# Mutating a nanobody against a bacterial DUF2199 protein

The target is a bacterial DUF2199 domain-containing protein.

Target sequence: MTKASSQSGFLCATCGKYHDELPMEFGANAPAMLANVPEAERQDRCELTDDLCVIDEEFFFIRGCLELPVVDHDDPFIWGVWASLSKESFMRCHEIWQQAGREAQPPFFGWLSTSLPLYPDTLNLKTQVHTRRVGERPFIELEPTEHPLAIEQRSGITMGRVREIAGALLHL

Starting nanobody, numbered sequentially along its chain: QLQLVESGGGLVQAGGSLRLSCTASGSANVMGWFRQGPGKEREFVAVIIEDGGLIYYVDSVKGRFTISRDNAKNTLYLQMNSLKSEDTAVYYCAARSSIRSKDWYWGKGTRVTVSS

Every structure here is predicted, and every outcome is computed from the modelled interface rather than measured.

## Step 1: Asp51Gln

Asp51, in the binder's CDR2 loop, has no consistent contact with the target. With glutamine there, predicted binding is stronger, and the variant becomes the running best.

Gln51 lies against target Ser115, Leu116 and Pro117, hydrogen-bonding to Ser115 and the Leu116 backbone. Binder Leu54 also gains contact with target Ala28. The longer, neutral amide probably reaches partners that aspartate cannot, and it can donate hydrogen bonds as well as accept them.

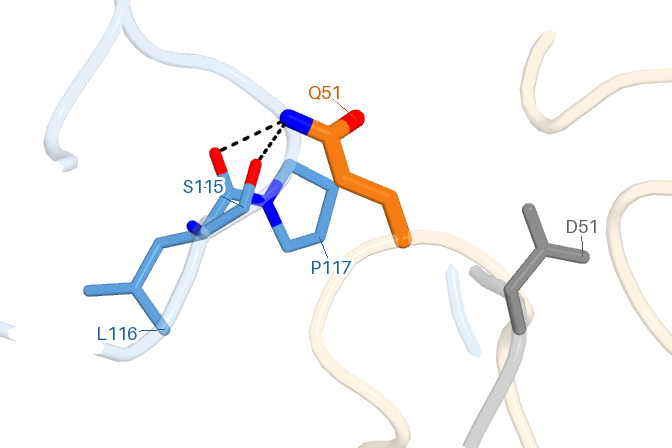
Asp51Gln beside target Ser115, Leu116 and Pro117, with the old side chain gray, the new one orange and target residues blue. In every panel, a dashed line is a polar contact in that particular model; a bond that most other predictions lack is treated as absent in the text.

## Step 2: Ile99Gln

In the binder's CDR3 loop, Ile99 rests against target Pro117 and Leu169. Glutamine makes predicted binding far weaker, so the mutation is dropped.

The variant cannot be placed reliably on the target. A polar amide probably suits these nonpolar neighbours poorly.

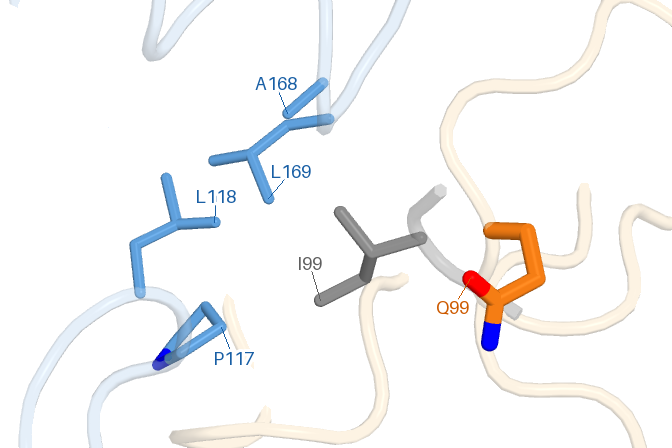
Ile99Gln overlaid on the earlier pose, near target Pro117 and Leu169.

## Step 3: Ile99Leu

The same binder isoleucine, touching target Pro117 and Leu169, now becomes leucine. This variant outperforms the running best in silico and replaces it.

Leu99 keeps the Leu169 contact, leaves Pro117 and makes a backbone hydrogen bond to target His171. Moving the branch away from the backbone may let the loop settle differently while staying hydrophobic.

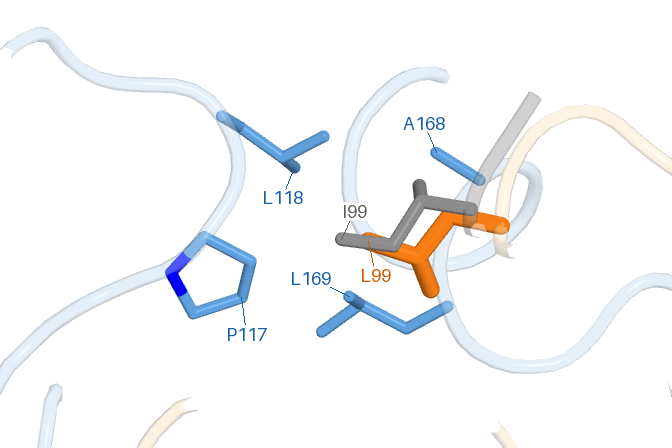
Ile99Leu with target Pro117, Leu118, Ala168 and Leu169.

## Step 4: Gln51Ile

Isoleucine replaces binder Gln51, which hydrogen-bonds to target Ser115 and Leu116 and touches Pro117. Predicted binding is much weaker, and Gln51 stays.

No dependable pose emerges. Isoleucine's side chain cannot form hydrogen bonds, and its branching near the backbone may also crowd the loop.

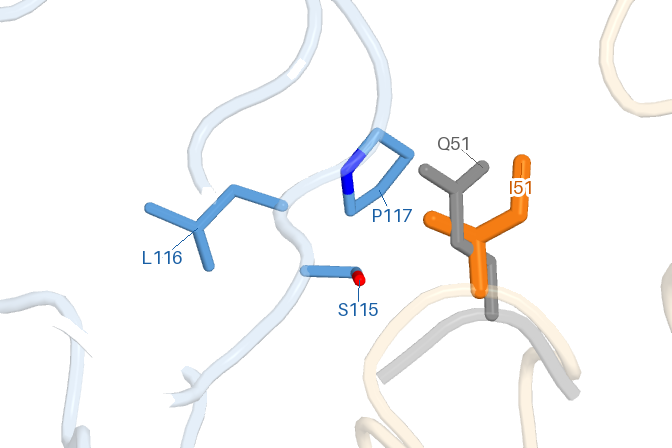
Gln51Ile with target Ser115, Leu116 and Pro117.

## Step 5: Ile55Arg

Binder Ile55, at the end of CDR2, pairs its backbone with target Gly27 and leans on Asn29. The arginine variant underperforms in silico by a wide margin and is set aside.

Arg55 keeps the same contacts, so they do not explain the result. One possibility is that isoleucine better stabilizes the extended backbone needed for pairing.

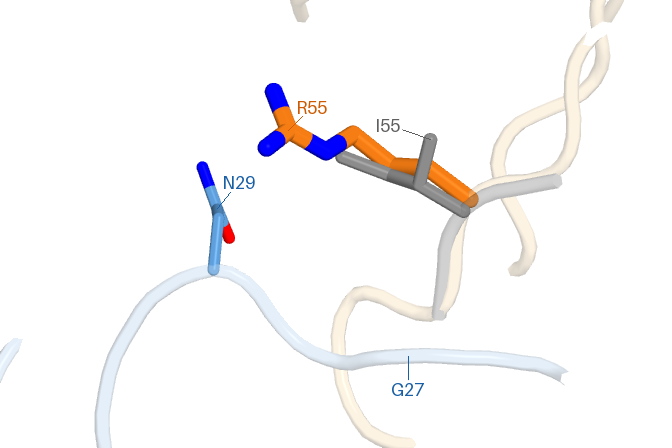
Ile55Arg with target Gly27 and Asn29.

## Step 6: Arg96Ser

Arg96, in the binder's CDR3, hydrogen-bonds to the backbone of target Leu169 and to His171, which it also lies against. Serine leaves predicted binding far weaker, so arginine remains.

The variant's placement is uncertain, but serine is probably too short to reach this C-terminal stretch of the target.

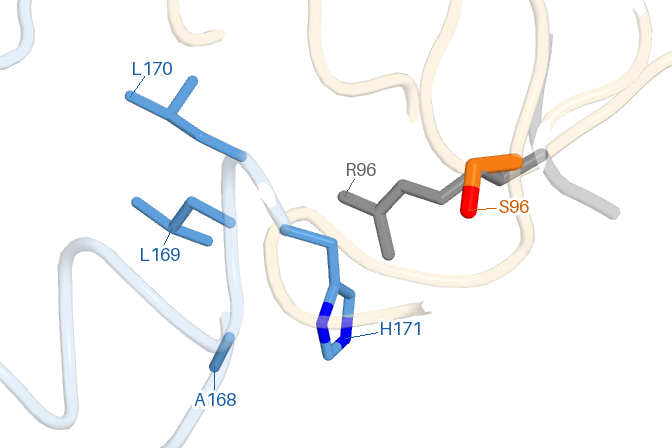
Arg96Ser overlaid on the earlier pose, near target Leu169 and His171.

## Step 7: Gly52Ala and Ser101Val

Binder Gly52 shares a backbone hydrogen bond with target Ser115, while binder Ser101, in CDR3, only grazes target His171. With alanine and valine in their places, the design greatly underperforms in silico, and neither is kept.

The model finds no reliable pose. Alanine may strain a turn that suits glycine, but the effects of the two mutations cannot be separated.

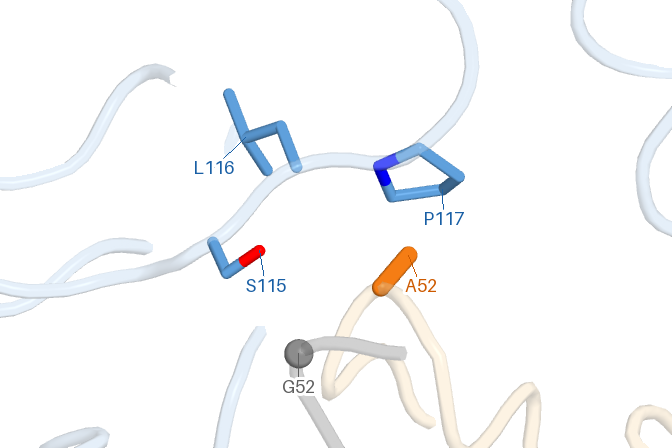
Gly52Ala overlaid on the earlier pose, near target Ser115, Leu116 and Pro117.

## Step 8: Tyr56Ile and Arg96Leu

Binder Tyr56, just past CDR2, touches target Pro23, Phe26 and Leu170, and binder Arg96 hydrogen-bonds to target Leu169 and His171. When both become aliphatic, predicted binding is far weaker, and the running best is unchanged.

No trustworthy complex is available to inspect. Losing the flat ring, arginine's hydrogen bonds or both could be responsible.

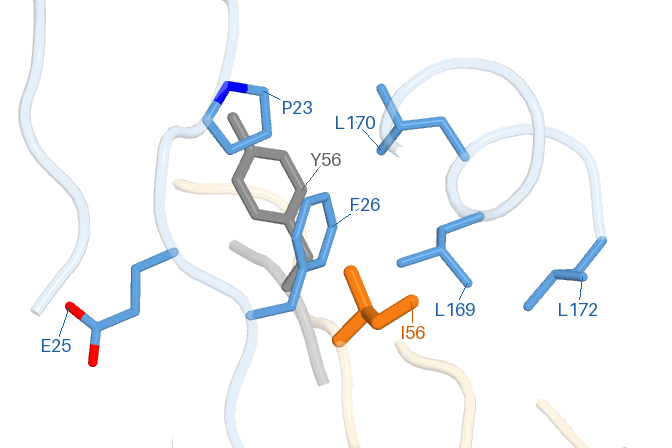
Tyr56Ile with target Pro23, Glu25, Phe26 and Leu170.

## Step 9: Ser101Gly

Binder Ser101, in marginal contact with target His171, loses its side chain. The variant underperforms in silico and is not carried forward.

Gly101 skims His171 just as lightly, so the contacts offer no explanation. Glycine may make CDR3 too flexible.

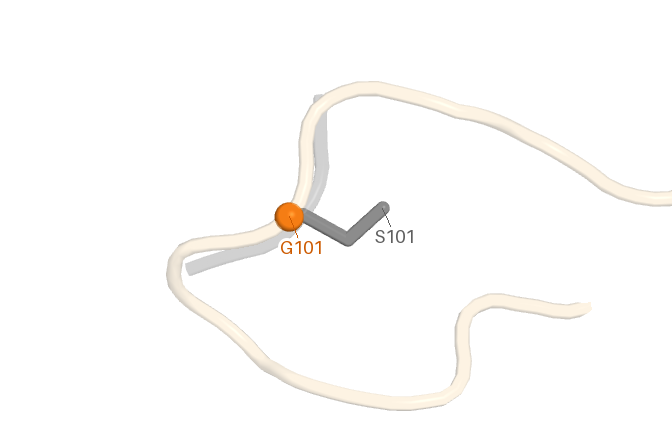
Ser101Gly, with no target residue close enough to be drawn.

## Step 10: Tyr56His and Ser98Thr

Histidine replaces binder Tyr56, which touches target Pro23, Phe26 and Leu170, and threonine replaces CDR3 Ser98, which has no lasting target contact. Predicted binding is stronger, and both mutations join the running best.

His56 retains Pro23 and Phe26, gives up Leu170 and hydrogen-bonds to the backbone of target Glu25. Binder Ile49 and Leu54 now also reach Phe26, while Thr98 still lacks a steady partner. A smaller, polar ring may fit more closely, though neither mutation is tested alone.

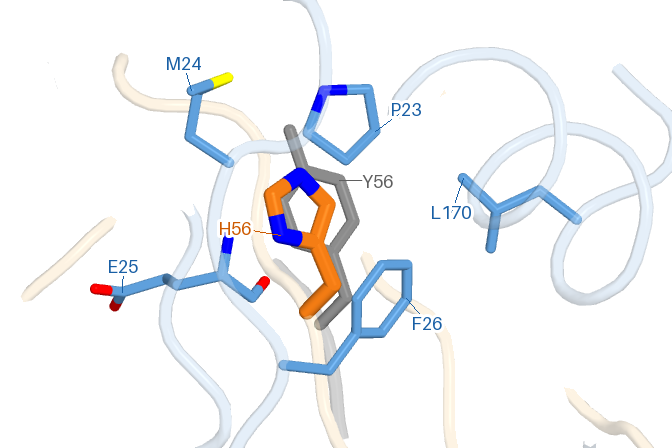
Tyr56His with target Pro23, Glu25, Phe26 and Leu170.

## Step 11: Leu54Phe and Lys102His

Leu54, in the binder's CDR2, nestles among target Phe26, Gly27, Ala28, Trp79, Leu116 and Pro117. Lys102, in CDR3, touches target His171. The double mutant underperforms heavily in silico and is discarded.

Its pose is unresolved. Phenylalanine may be too bulky for this largely hydrophobic pocket, although Lys102His could contribute.

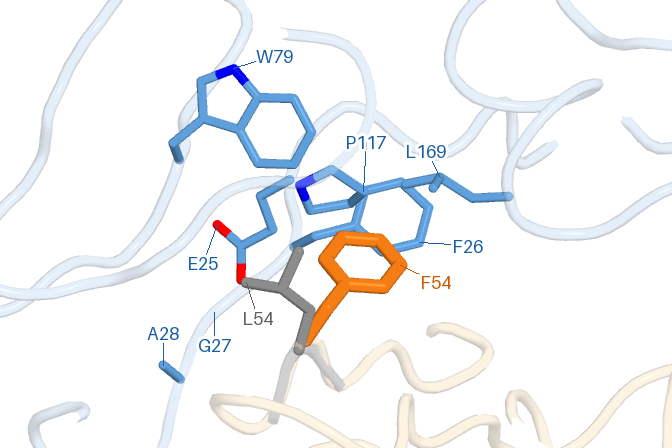
Leu54Phe overlaid on the earlier pose, near target Phe26, Trp79 and Pro117.

## Step 12: Ile49Tyr and Leu54Met

Binder Ile49, in CDR2, contacts target Phe26 and Leu169, beside the pocket that binder Leu54 fills. Changing them to tyrosine and methionine gives much weaker predicted binding, so both original residues stay.

The variant has no convincing placement. Tyrosine may crowd the site, or flexible methionine may fill the pocket less snugly; this step cannot distinguish the two.

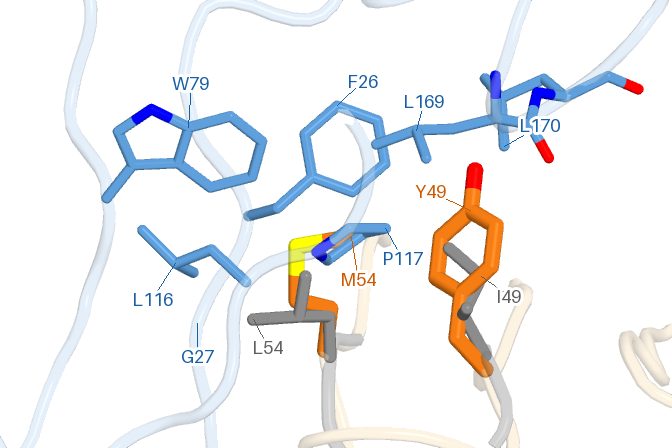
Ile49Tyr and Leu54Met overlaid on the earlier pose, near target Phe26, Trp79 and Leu169.

## Step 13: Gly53Thr

Gly53, in the binder's CDR2, lightly brushes target Gly27, Ala28 and Asn29. With threonine, the design sharply underperforms in silico, and glycine is retained.

The modelled complex is too uncertain to read. A branched side chain may distort the turn that positions binder Gln51 and Leu54.

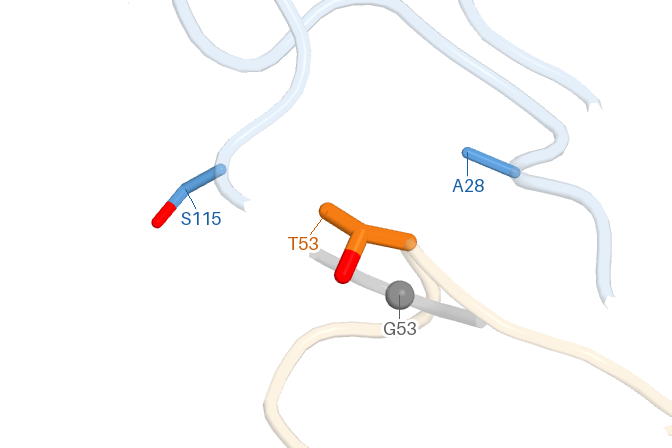
Gly53Thr overlaid on the earlier pose, near target Ala28 and Ser115.

## Step 14: Arg100Glu and Ser101Gln

Binder Arg100 and Ser101, neighbours in CDR3, make only glancing contact with target His171. With glutamate and glutamine, the variant outperforms in silico and becomes the running best.

Both new residues still only skim His171, and binder Trp106 loses contact with target Thr14, so the contacts do not account for the gain. Altered charge or loop shape may matter, but neither mutation can be credited alone.

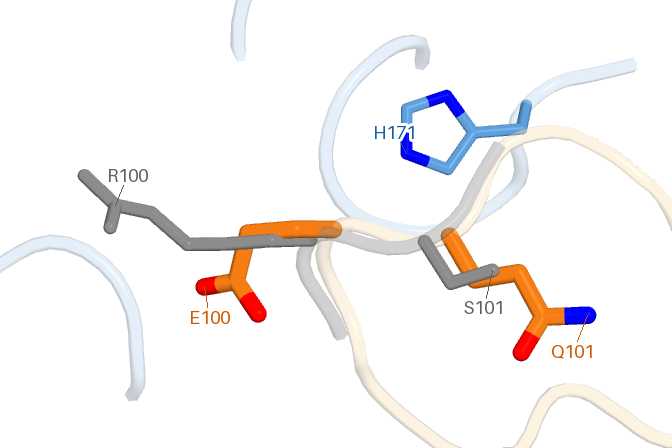
Arg100Glu and Ser101Gln with target His171.

## Step 15: Trp104Met

Trp104, late in the binder's CDR3, hydrogen-bonds to the backbone of target Leu170. Predicted binding is weaker with methionine, so tryptophan stays.

Met104 touches target Leu172 instead. Binder Phe44, Val47 and Leu54 gain contacts, but binder Leu99 loses target Leu169 and His171, and binder Ile55 loses target Asn29. Methionine lacks the indole NH, which probably helps hold the target's tail against CDR3.

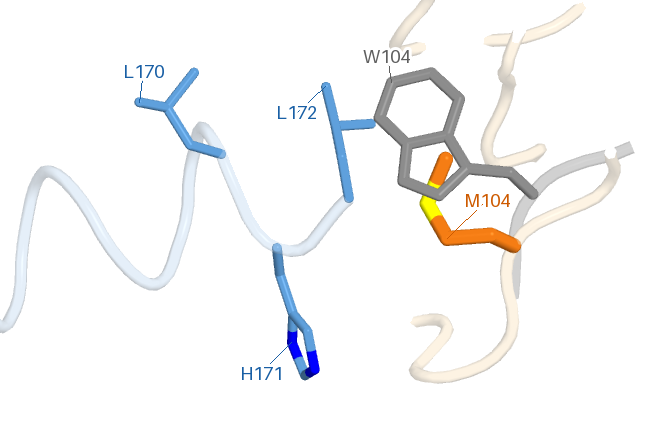
Trp104Met with target Leu170, His171 and Leu172.

## Step 16: Gln51Leu

Leucine replaces binder Gln51, the hydrogen-bonding partner of target Ser115 and Leu116 and a neighbour of Pro117. The variant underperforms in silico, leaving the running best in place.

Leu51 still touches Ser115 and Pro117, but the amide's hydrogen bonds vanish, as does the backbone bond from binder Gly52 to Ser115. New contacts from binder Leu54 to target Ala28 and binder Arg96 to target Ala168 apparently fail to compensate. Together with Gln51Ile, this suggests that hydrophobic contact cannot replace the amide.

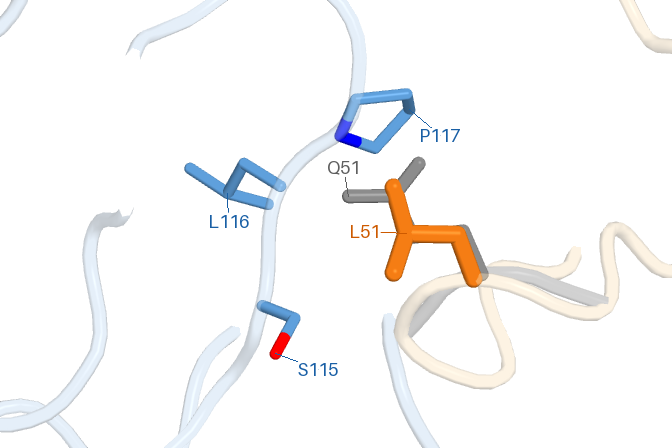
Gln51Leu with target Ser115, Leu116 and Pro117.

## Step 17: Gly52Val

Binder Gly52, whose backbone pairs with that of target Ser115, becomes valine. Predicted binding is far weaker, and the mutation is rejected.

Val52 touches Ser115 without the backbone bond, and binder Gln51 loses its hydrogen bonds to target Ser115 and Leu116. Binder Gly53 gains a backbone bond with target Asn29. The added bulk seems to shift the whole turn.

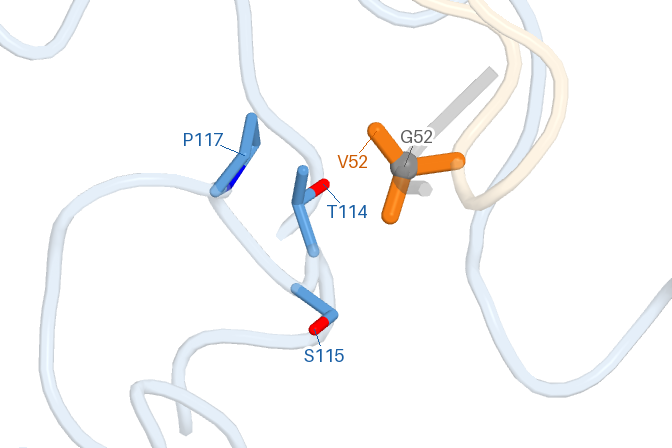
Gly52Val with target Thr114, Ser115 and Pro117.

## Step 18: Leu54Val

Valine takes the place of binder Leu54, which contacts target Phe26, Gly27, Trp79, Leu116 and Pro117. In silico, the variant underperforms by a large margin, so leucine is kept.

Val54 retains Trp79, Leu116 and Pro117 but loses Phe26 and Gly27. It is probably too short to span the pocket.

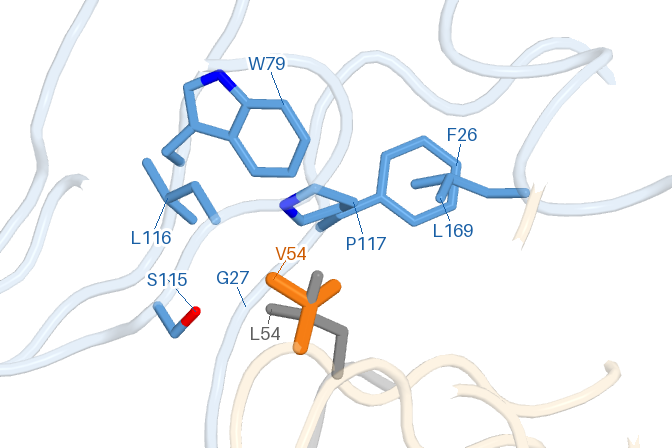
Leu54Val with target Phe26, Gly27, Trp79, Leu116 and Pro117.

## The resulting design

The overall best carries Asp51Gln, Tyr56His, Ser98Thr, Ile99Leu, Arg100Glu and Ser101Gln. Its predicted binding is far stronger than the starting nanobody's, and its interface is modelled with confidence.

Final sequence: QLQLVESGGGLVQAGGSLRLSCTASGSANVMGWFRQGPGKEREFVAVIIEQGGLIHYVDSVKGRFTISRDNAKNTLYLQMNSLKSEDTAVYYCAARSTLEQKDWYWGKGTRVTVSS

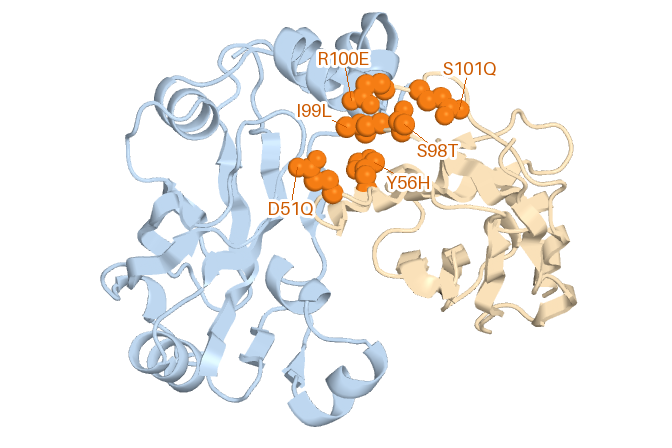
The final complex, with the target pale blue, the binder pale orange and side chains that differ from the start as orange spheres.

## What this target wants from a binder

The predictions favor a CDR2 that bridges the target segments around Phe26 and Ser115. On the binder, that means an amide at position 51, glycines at 52 and 53, leucine at 54 and isoleucine at 55. Hydrophobic Ile49 and the polar ring of His56 complete this patch, though their evidence comes from paired mutations.

Against the target's tail, from Leu169 to Leu172, the predictions favor hydrophobic leucine at binder position 99 and the hydrogen-bond donors Arg96 and Trp104. Binder framework residues Phe34, Phe44 and Val47 add nonpolar contact, and elsewhere binder Lys62 forms a salt bridge with target Glu25, but none of these is varied.

The modelled results argue against adding bulk to the binder's glycine turn, resizing Leu54, removing hydrogen-bonding groups at 51, 96 or 104, or placing arginine at 55, glutamine at 99 or glycine at 101.